A binder for this site on a HicA family addiction module toxin from Actinomycetota faced a chemically mixed surface. Its helices set aliphatic side chains among charged and polar ones, and the neighbouring N-terminal stretch offered backbone groups for hydrogen bonding.

The target sequence was: MVSELPTRKVVKAFKDAGWTRGRTQGSHSVYDCPCGQHTFSLPDGHKTISPGVVRKVNDALTSCKEK

The starting antibody Fv was: VH: QVQLVQSGAEVKKPGSSVKVSCKASGGSLRYYPLGWVRQAPGQGLEWVGSVIVRLDYINYARKFQGRVTITADKSSNIAYMELTSLRFEDTAVYYCARNAGHRRGEKGSSSSFYLGVWGQGTTVTVSS VL: QSALTQPPSASGSPGQSVTISCTGTYNDIGYMDGVSWYQQHAGKVPKLMIFEVSRRPSGVPDRFSGSKSGNTASLTVSGLQAEDEADYYCSSALGDTFVLVFGGGTKLTVL

Computed backbone of the complex, before any changes:
Amino acid sequence: MVSELPTRKVVKAFKDAGWTRGRTQGSHSVYDCPCGQHTFSLPDGHKTISPGVVRKVNDALTSCKEK
Amino acid sequence: QVQLVQSGAEVKKPGSSVKVSCKASGGSLRYYPLGWVRQAPGQGLEWVGSVIVRLDYINYARKFQGRVTITADKSSNIAYMELTSLRFEDTAVYYCARNAGHRRGEKGSSSSFYLGVWGQGTTVTVSS
Amino acid sequence: QSALTQPPSASGSPGQSVTISCTGTYNDIGYMDGVSWYQQHAGKVPKLMIFEVSRRPSGVPDRFSGSKSGNTASLTVSGLQAEDEADYYCSSALGDTFVLVFGGGTKLTVL
């Protein structure tokens, strides 16, 4: 019922929205939004993103659009 | 304010397929979860599946897994739900509905999954 | 699938309060705050009345309220009016997963 979300699709979504990948620490990388006001720590060291992270990813990606 | 307009009623034979469209205006389908819900005559609401278009993230109800496909056309702002191998019990009104429409005035993150904006529904009748 | 249990019917007289229950599991209702309630008049499209357990969308009267205790969510309609006669559905977002489950629905009759 609950689908896996491949990490590469999430990384592509951040790149398509103009976010840049910054420092990587362990299994996480910090992404910076194009407006400079938001950051997001993505667990991109794994092949899939946990369903619990999907909501936060979507909220982060939407935050710059609403401004 | 976003509005969802669905394709017209369909009469289908058992074993065939139906593809229902849902076009958004006044807002994008890309960013907020979109759900598909059906209601058979005299019955309750039943979740069919949902999508977050920008993530290509789709979940289907187990009952429909293997028979339903949810897609979206980002450029036209249209989502689709296709149901195959139709049976008499698939006769229902099919709704698309979007998250976050009622939270527009509350700044910040989108929250839990709820259906704030509903399409008008598409009646699918499966009859021989 | 009806993983959430609602009474099939409820009733009250004008001006009274009615509470409709929605019982699930820890994973459906107890753990997360993703409960929503929908009103559907006969032949009409469902309308969101409550989301995130207790929040009310703009335009929904404050006589509609929601709460949760343990694995049971509740919709309370106070000051009952004839126009409240409708079917009411609860739903829950299963975890943070964009998966929904609905209750079987409750037909509210205003006597």

All structures and binding changes here were predicted by computation, not measured at the bench. Binder residues are marked HC (heavy chain) or LC (light chain), and unmarked residues belong to the target. Numbering is sequential along each chain.

The first variant combined HC R54L with LC F98M. HC Arg54 had lain against Leu61 and hydrogen-bonded to its backbone, while LC Phe98 touched Val54 and Arg55. Predicted affinity was about unchanged, so the start remained the running best. The leucine still reached Leu61 and the methionine Arg55, which may have been enough to preserve the fit.

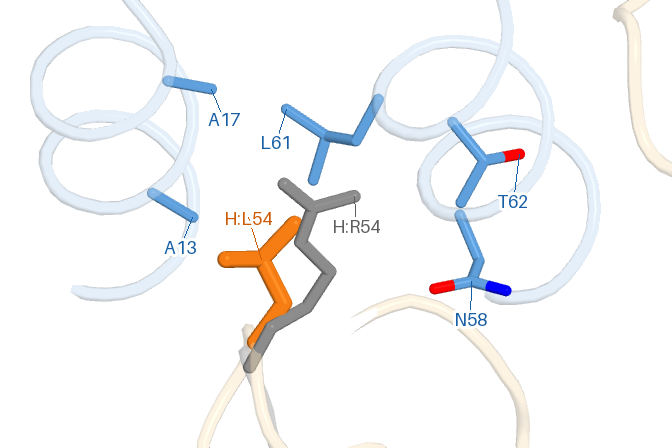
HC R54L is shown near target Asn58, Leu61 and Thr62, with the old side chain gray, the new one orange and target residues blue. These views use one predicted model apiece and draw its polar contacts as dashes; some don't hold up in repeat predictions, and the text doesn't count them.

HC D56W and HC Y57Q replaced an aspartate salt-bridged to Lys9 and a tyrosine that touched Ser3, Leu5 and Val54 and hydrogen-bonded to the Ser3 backbone. The calculation strongly disfavored the pair. No reliable binding geometry emerged, and either loss could have been responsible.

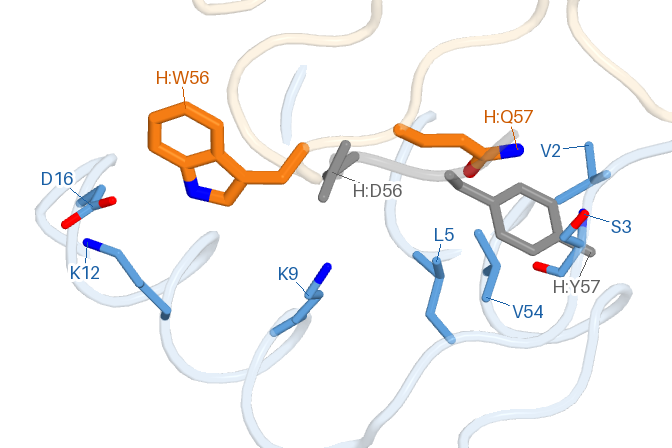
HC D56W and HC Y57Q are shown with target Ser3, Leu5, Lys9 and Val54.

LC D96Q neutralized an aspartate that rested against Gly52 and Arg55 and formed a salt bridge with the latter. The mutation was predicted to be harmless, but was not kept. Glutamine still touched both residues, suggesting that this position did not need a charge.

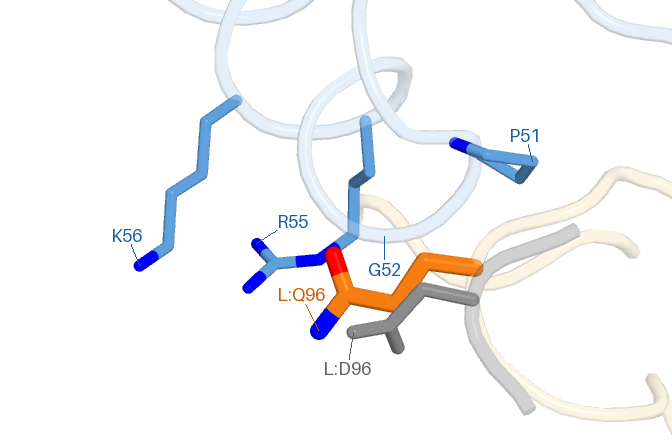
LC D96Q appears beside target Gly52 and Arg55.

Next came HC S110L with LC A93E. The serine had hydrogen-bonded to Asp59, and the alanine had no consistent target contact. Predicted affinity was higher, and this variant became the running best. HC Leu110 lay against Arg55 and Lys56, while LC Glu93 formed a salt bridge with Arg55. Either addition could have outweighed the packing lost by LC Asp96 and LC Thr97.

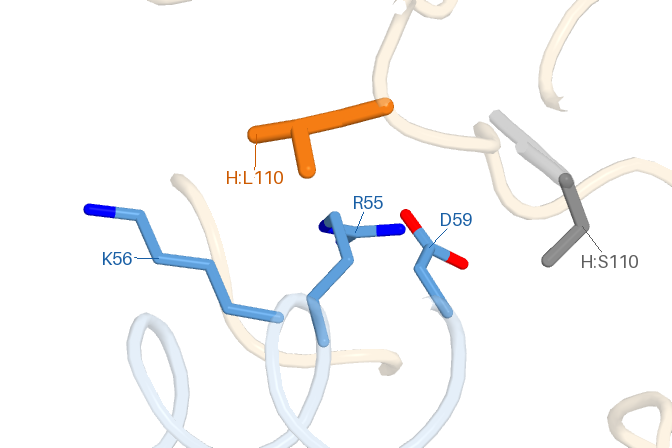
HC S110L is shown with target Arg55, Lys56 and Asp59, with the old binder laid onto the new pose.

HC Y31K was paired with LC F98Y. HC Tyr31 had contacted Lys65 and made a backbone hydrogen bond to Asn58, and LC Phe98 had touched Val54 and Arg55. The calculation favored this variant, and both mutations were carried forward. HC Lys31 kept only the backbone bond, whereas LC Tyr98 both touched Arg55 and hydrogen-bonded to it. The added hydroxyl plausibly suited the arginine, though neither mutation was tested alone.

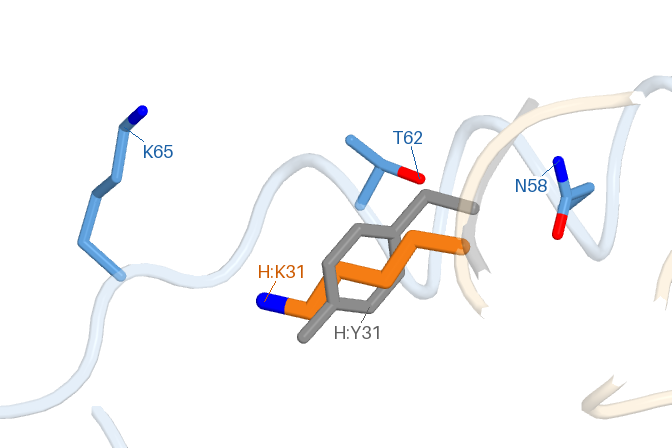
HC Y31K appears with target Asn58, Thr62 and Lys65.

HC L55V shortened a leucine that sat against Leu5, Val57 and Asn58. Predicted affinity was lower. Valine reached only Leu5, and HC Ile52 lost its contact with Asn58, so this largely nonpolar patch probably needed the length of leucine.

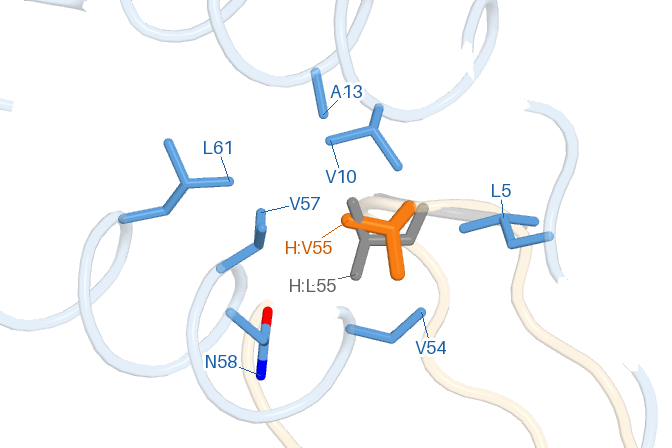
HC L55V is drawn among target Leu5, Val57 and Asn58.

LC D96N and LC Y98R altered two residues that each touched Arg55 and hydrogen-bonded to it, the aspartate through its backbone. Together they were predicted to be very harmful. LC Asn96 only grazed the target, and LC Arg98 put a positive charge beside Arg55. Repulsion seemed the likelier cause, since neutralizing LC Asp96 had been tolerated earlier.

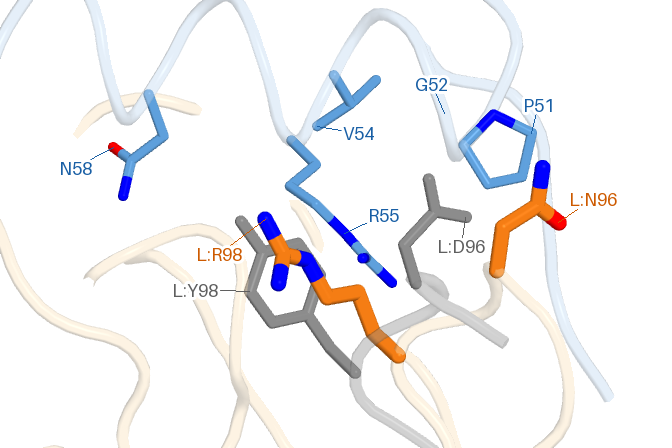
LC D96N and LC Y98R are shown near target Pro51, Gly52 and Arg55.

Another variant joined HC Y57G to HC S111L. The tyrosine had covered Ser3, Leu5 and Val54, and the serine had hydrogen-bonded to Arg55 and Asp59. Predicted affinity was far lower, and the binder could not be placed with confidence. Removing the ring and enlarging a small polar residue were both plausible causes.

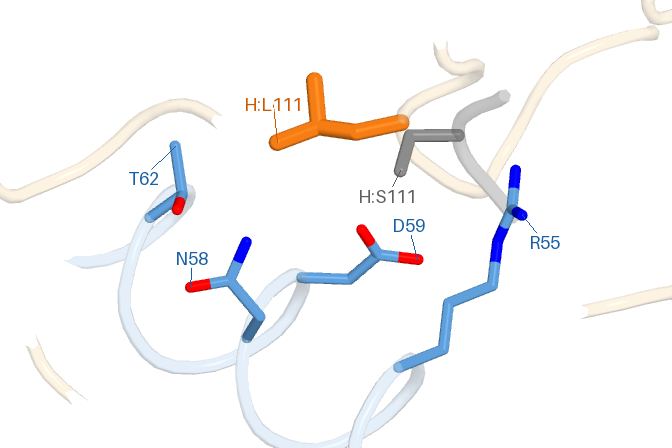
HC S111L appears with target Arg55, Asn58 and Asp59.

HC L110S restored the original serine in place of the leucine touching Arg55 and Lys56. The calculation was about indifferent, and the running best kept leucine. Serine regained its hydrogen bond to Asp59. This even trade suggested that LC Glu93 had supplied most of the benefit when it arrived alongside the leucine.

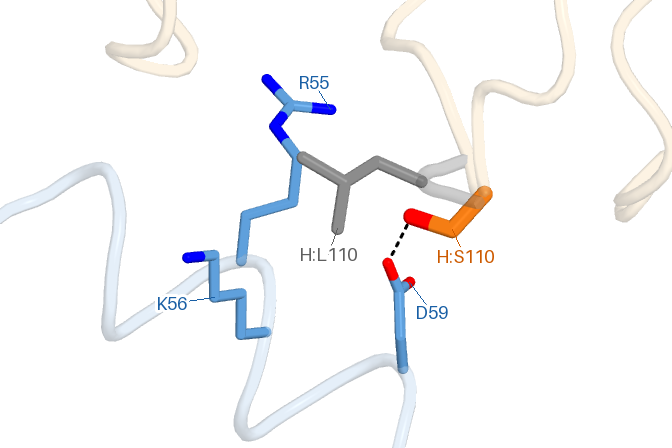
HC L110S is drawn beside target Arg55, Lys56 and Asp59.

HC S109N changed a serine that only brushed Asp59. Predicted affinity stayed about level, and the mutation was left out. Asparagine found no lasting contact, as might be expected at the edge of an interface.

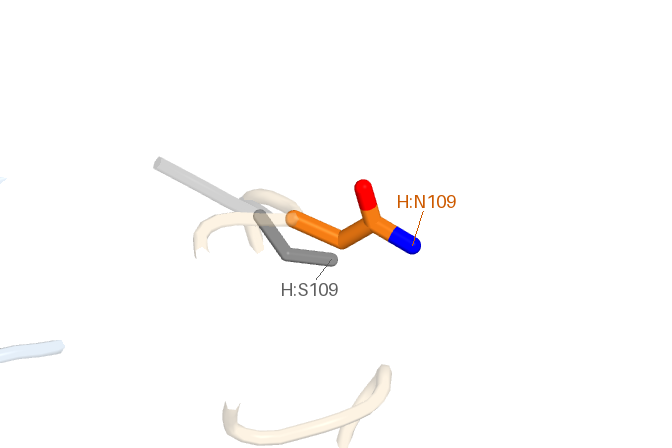
HC S109N is shown with no target residue close enough to draw.

HC L55R and HC R104A replaced the leucine against Leu5, Val57 and Asn58 and an arginine with no regular target partner. The variant was disfavored by the calculation. The binder took a different pose, in which HC Arg55 formed a salt bridge with Asp59 but lay near the target's own Arg55. A charged side chain probably suited the leucine's patch poorly, although the two mutations were not separated.

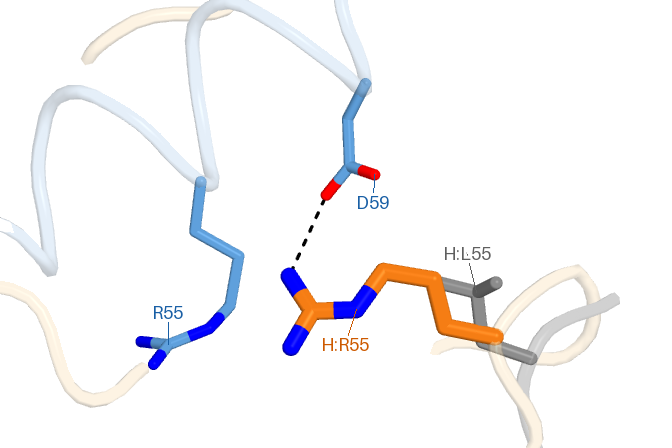
HC L55R is shown with target Arg55 and Asp59, with the old binder laid onto the new pose.

HC N59Q lengthened an asparagine that touched Val2 and hydrogen-bonded to the backbone and side chain of Ser3. It was predicted to be neutral and was not adopted. Glutamine kept the Val2 contact and the bond to the Ser3 backbone. Its new packing against Ser3 perhaps offset the lost hydrogen bonds, including one from HC Ile58.

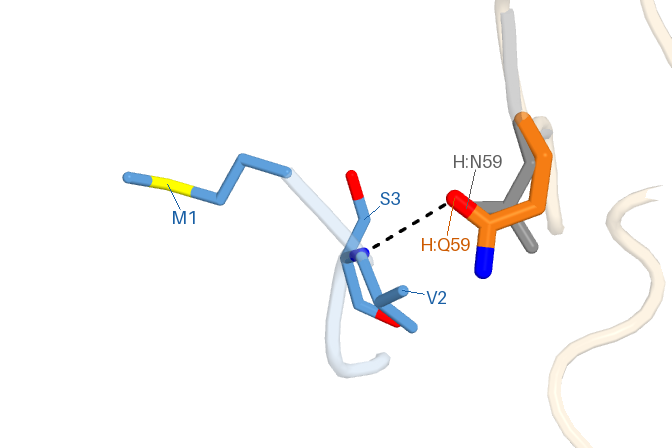
HC N59Q appears beside target Met1, Val2 and Ser3.

HC I52R came with HC K107H. The isoleucine had rested on Asn58, while the lysine made no persistent contact. The calculation strongly disfavored this variant and gave no dependable pose. Crowding by a long, charged arginine within the interface was a reasonable guess, but there were no contacts to confirm it.

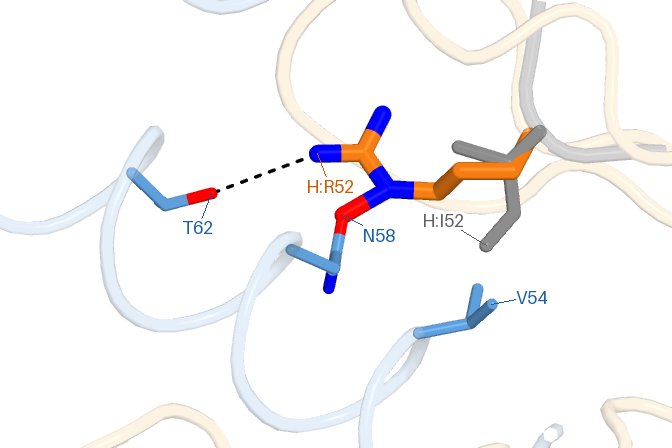
HC I52R is drawn with target Val54, Asn58 and Thr62.

HC Y57H and HC S109T changed the tyrosine at Ser3, Leu5 and Val54 and the serine that skimmed Asp59. Predicted affinity was much lower. Histidine kept Leu5 and Val54 but lost Ser3, including the hydrogen bond to its backbone, while threonine remained marginal. That pointed to the shorter ring as the likely problem.

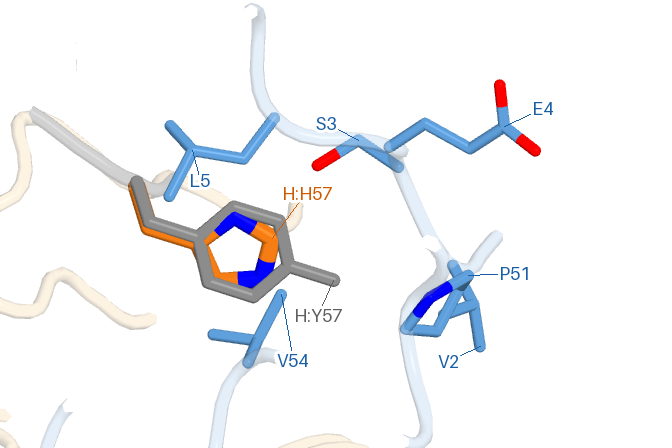
HC Y57H is shown near target Ser3, Leu5 and Val54.

HC Y32A removed a ring that made only glancing contact with Thr62. The mutation was predicted to be harmful. Alanine had no stable contact, and HC Leu55 lost touch with Asn58. The direct contacts hardly explained the result, though the tyrosine may have braced the neighbouring loops.

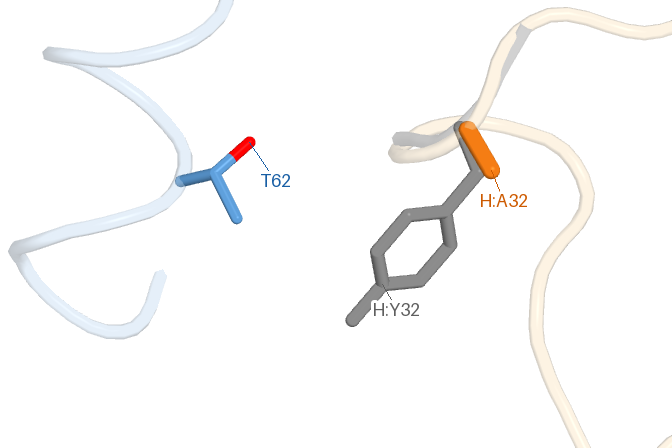
HC Y32A appears with target Thr62.

HC Y57K, made alone, replaced the tyrosine that spanned Ser3, Leu5 and Val54. Predicted affinity fell sharply. Lysine held no steady contact, the pose shifted, and HC Ile52 and HC Leu55 lost packing too. The tyrosine therefore seemed to anchor its whole loop.

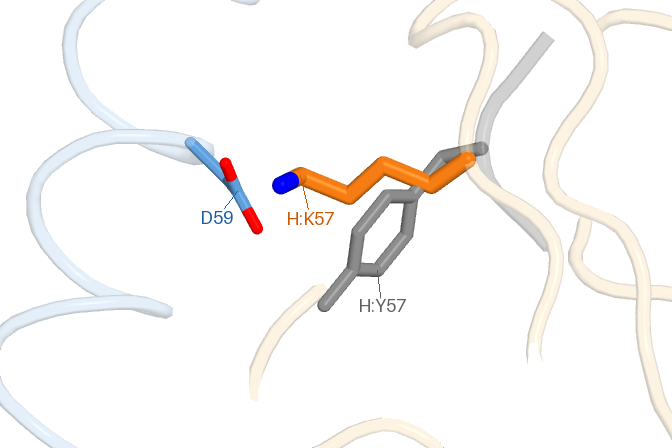
HC Y57K is shown with target Asp59, with the old binder laid onto the new pose.

LC D96Y exchanged the aspartate that touched Arg55 and bonded to it through the backbone. This was predicted to be helpful, and the variant became the running best. Tyrosine lay against Arg55 without that bond, and HC His102 gained contacts with Asp59 and Thr62. With LC Glu93 supplying a countercharge, a broad ring may have served the arginine better than a second acid.

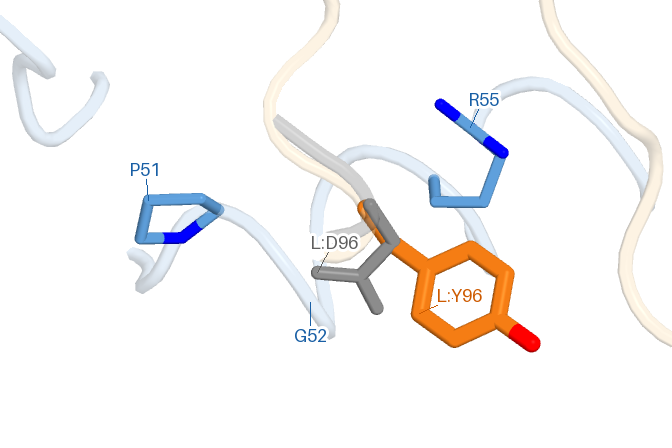
LC D96Y is drawn beside target Pro51, Gly52 and Arg55.

HC R104T and HC F113Q replaced an arginine that now hydrogen-bonded to Ser63 and a phenylalanine that scarcely reached Arg55. Predicted affinity was about the same, and the running best stood. Threonine only brushed Asp59, while glutamine settled against Arg55, possibly balancing hydrogen bonds lost at Ser63 and Ser3.

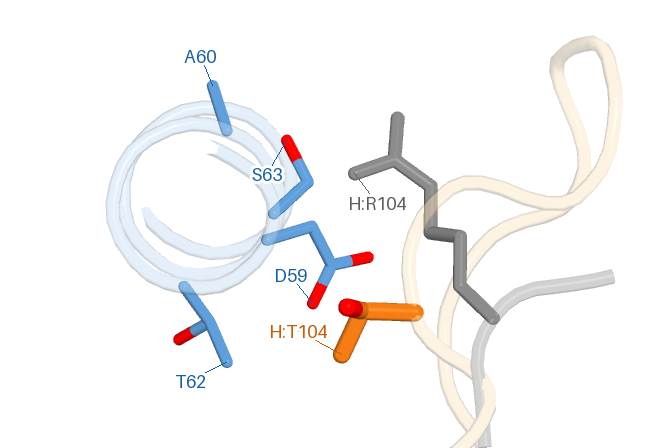
HC R104T appears with target Asp59, Thr62 and Ser63.

The best design overall carried HC Y31K, HC S110L, LC A93E, LC D96Y and LC F98Y. Its predicted affinity was far higher than that of the start, although the modelled interface was only moderately confident.

Its sequence was: VH: QVQLVQSGAEVKKPGSSVKVSCKASGGSLRKYPLGWVRQAPGQGLEWVGSVIVRLDYINYARKFQGRVTITADKSSNIAYMELTSLRFEDTAVYYCARNAGHRRGEKGSLSSFYLGVWGQGTTVTVSS VL: QSALTQPPSASGSPGQSVTISCTGTYNDIGYMDGVSWYQQHAGKVPKLMIFEVSRRPSGVPDRFSGSKSGNTASLTVSGLQAEDEADYYCSSELGYTYVLVFGGGTKLTVL

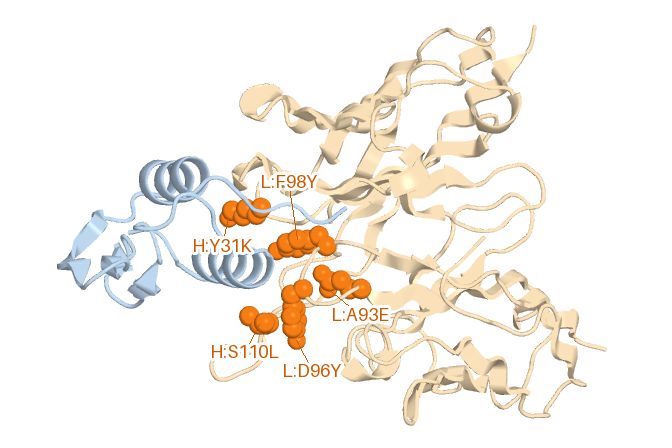
The final complex is shown with the target pale blue, the binder pale orange and side chains that differ from the start as orange spheres.

The predictions favored a binder that held two regions of this target. At Ser3 and the nonpolar patch of Leu5, Val54 and Val57, they preferred HC Tyr57, with its ring and hydrogen bond, and a full-length aliphatic side chain at HC Leu55. Around Arg55, they favored an acid at LC position 93 and tyrosine at LC positions 96 and 98, the last supported only as part of a pair. HC Tyr32 was worth keeping despite its slight contact. So, on the less certain evidence of paired mutations, were HC Ile52 against Asn58, HC Asp56 opposite Lys9 and the small, polar HC Ser111 beside Asp59.

HC positions 54, 59, 109 and 110 each tolerated a substitution. The calculation disfavored every variant that replaced HC Tyr57, shortened or charged HC Leu55, or put arginine at HC position 52 or at LC position 98, next to the target's Arg55.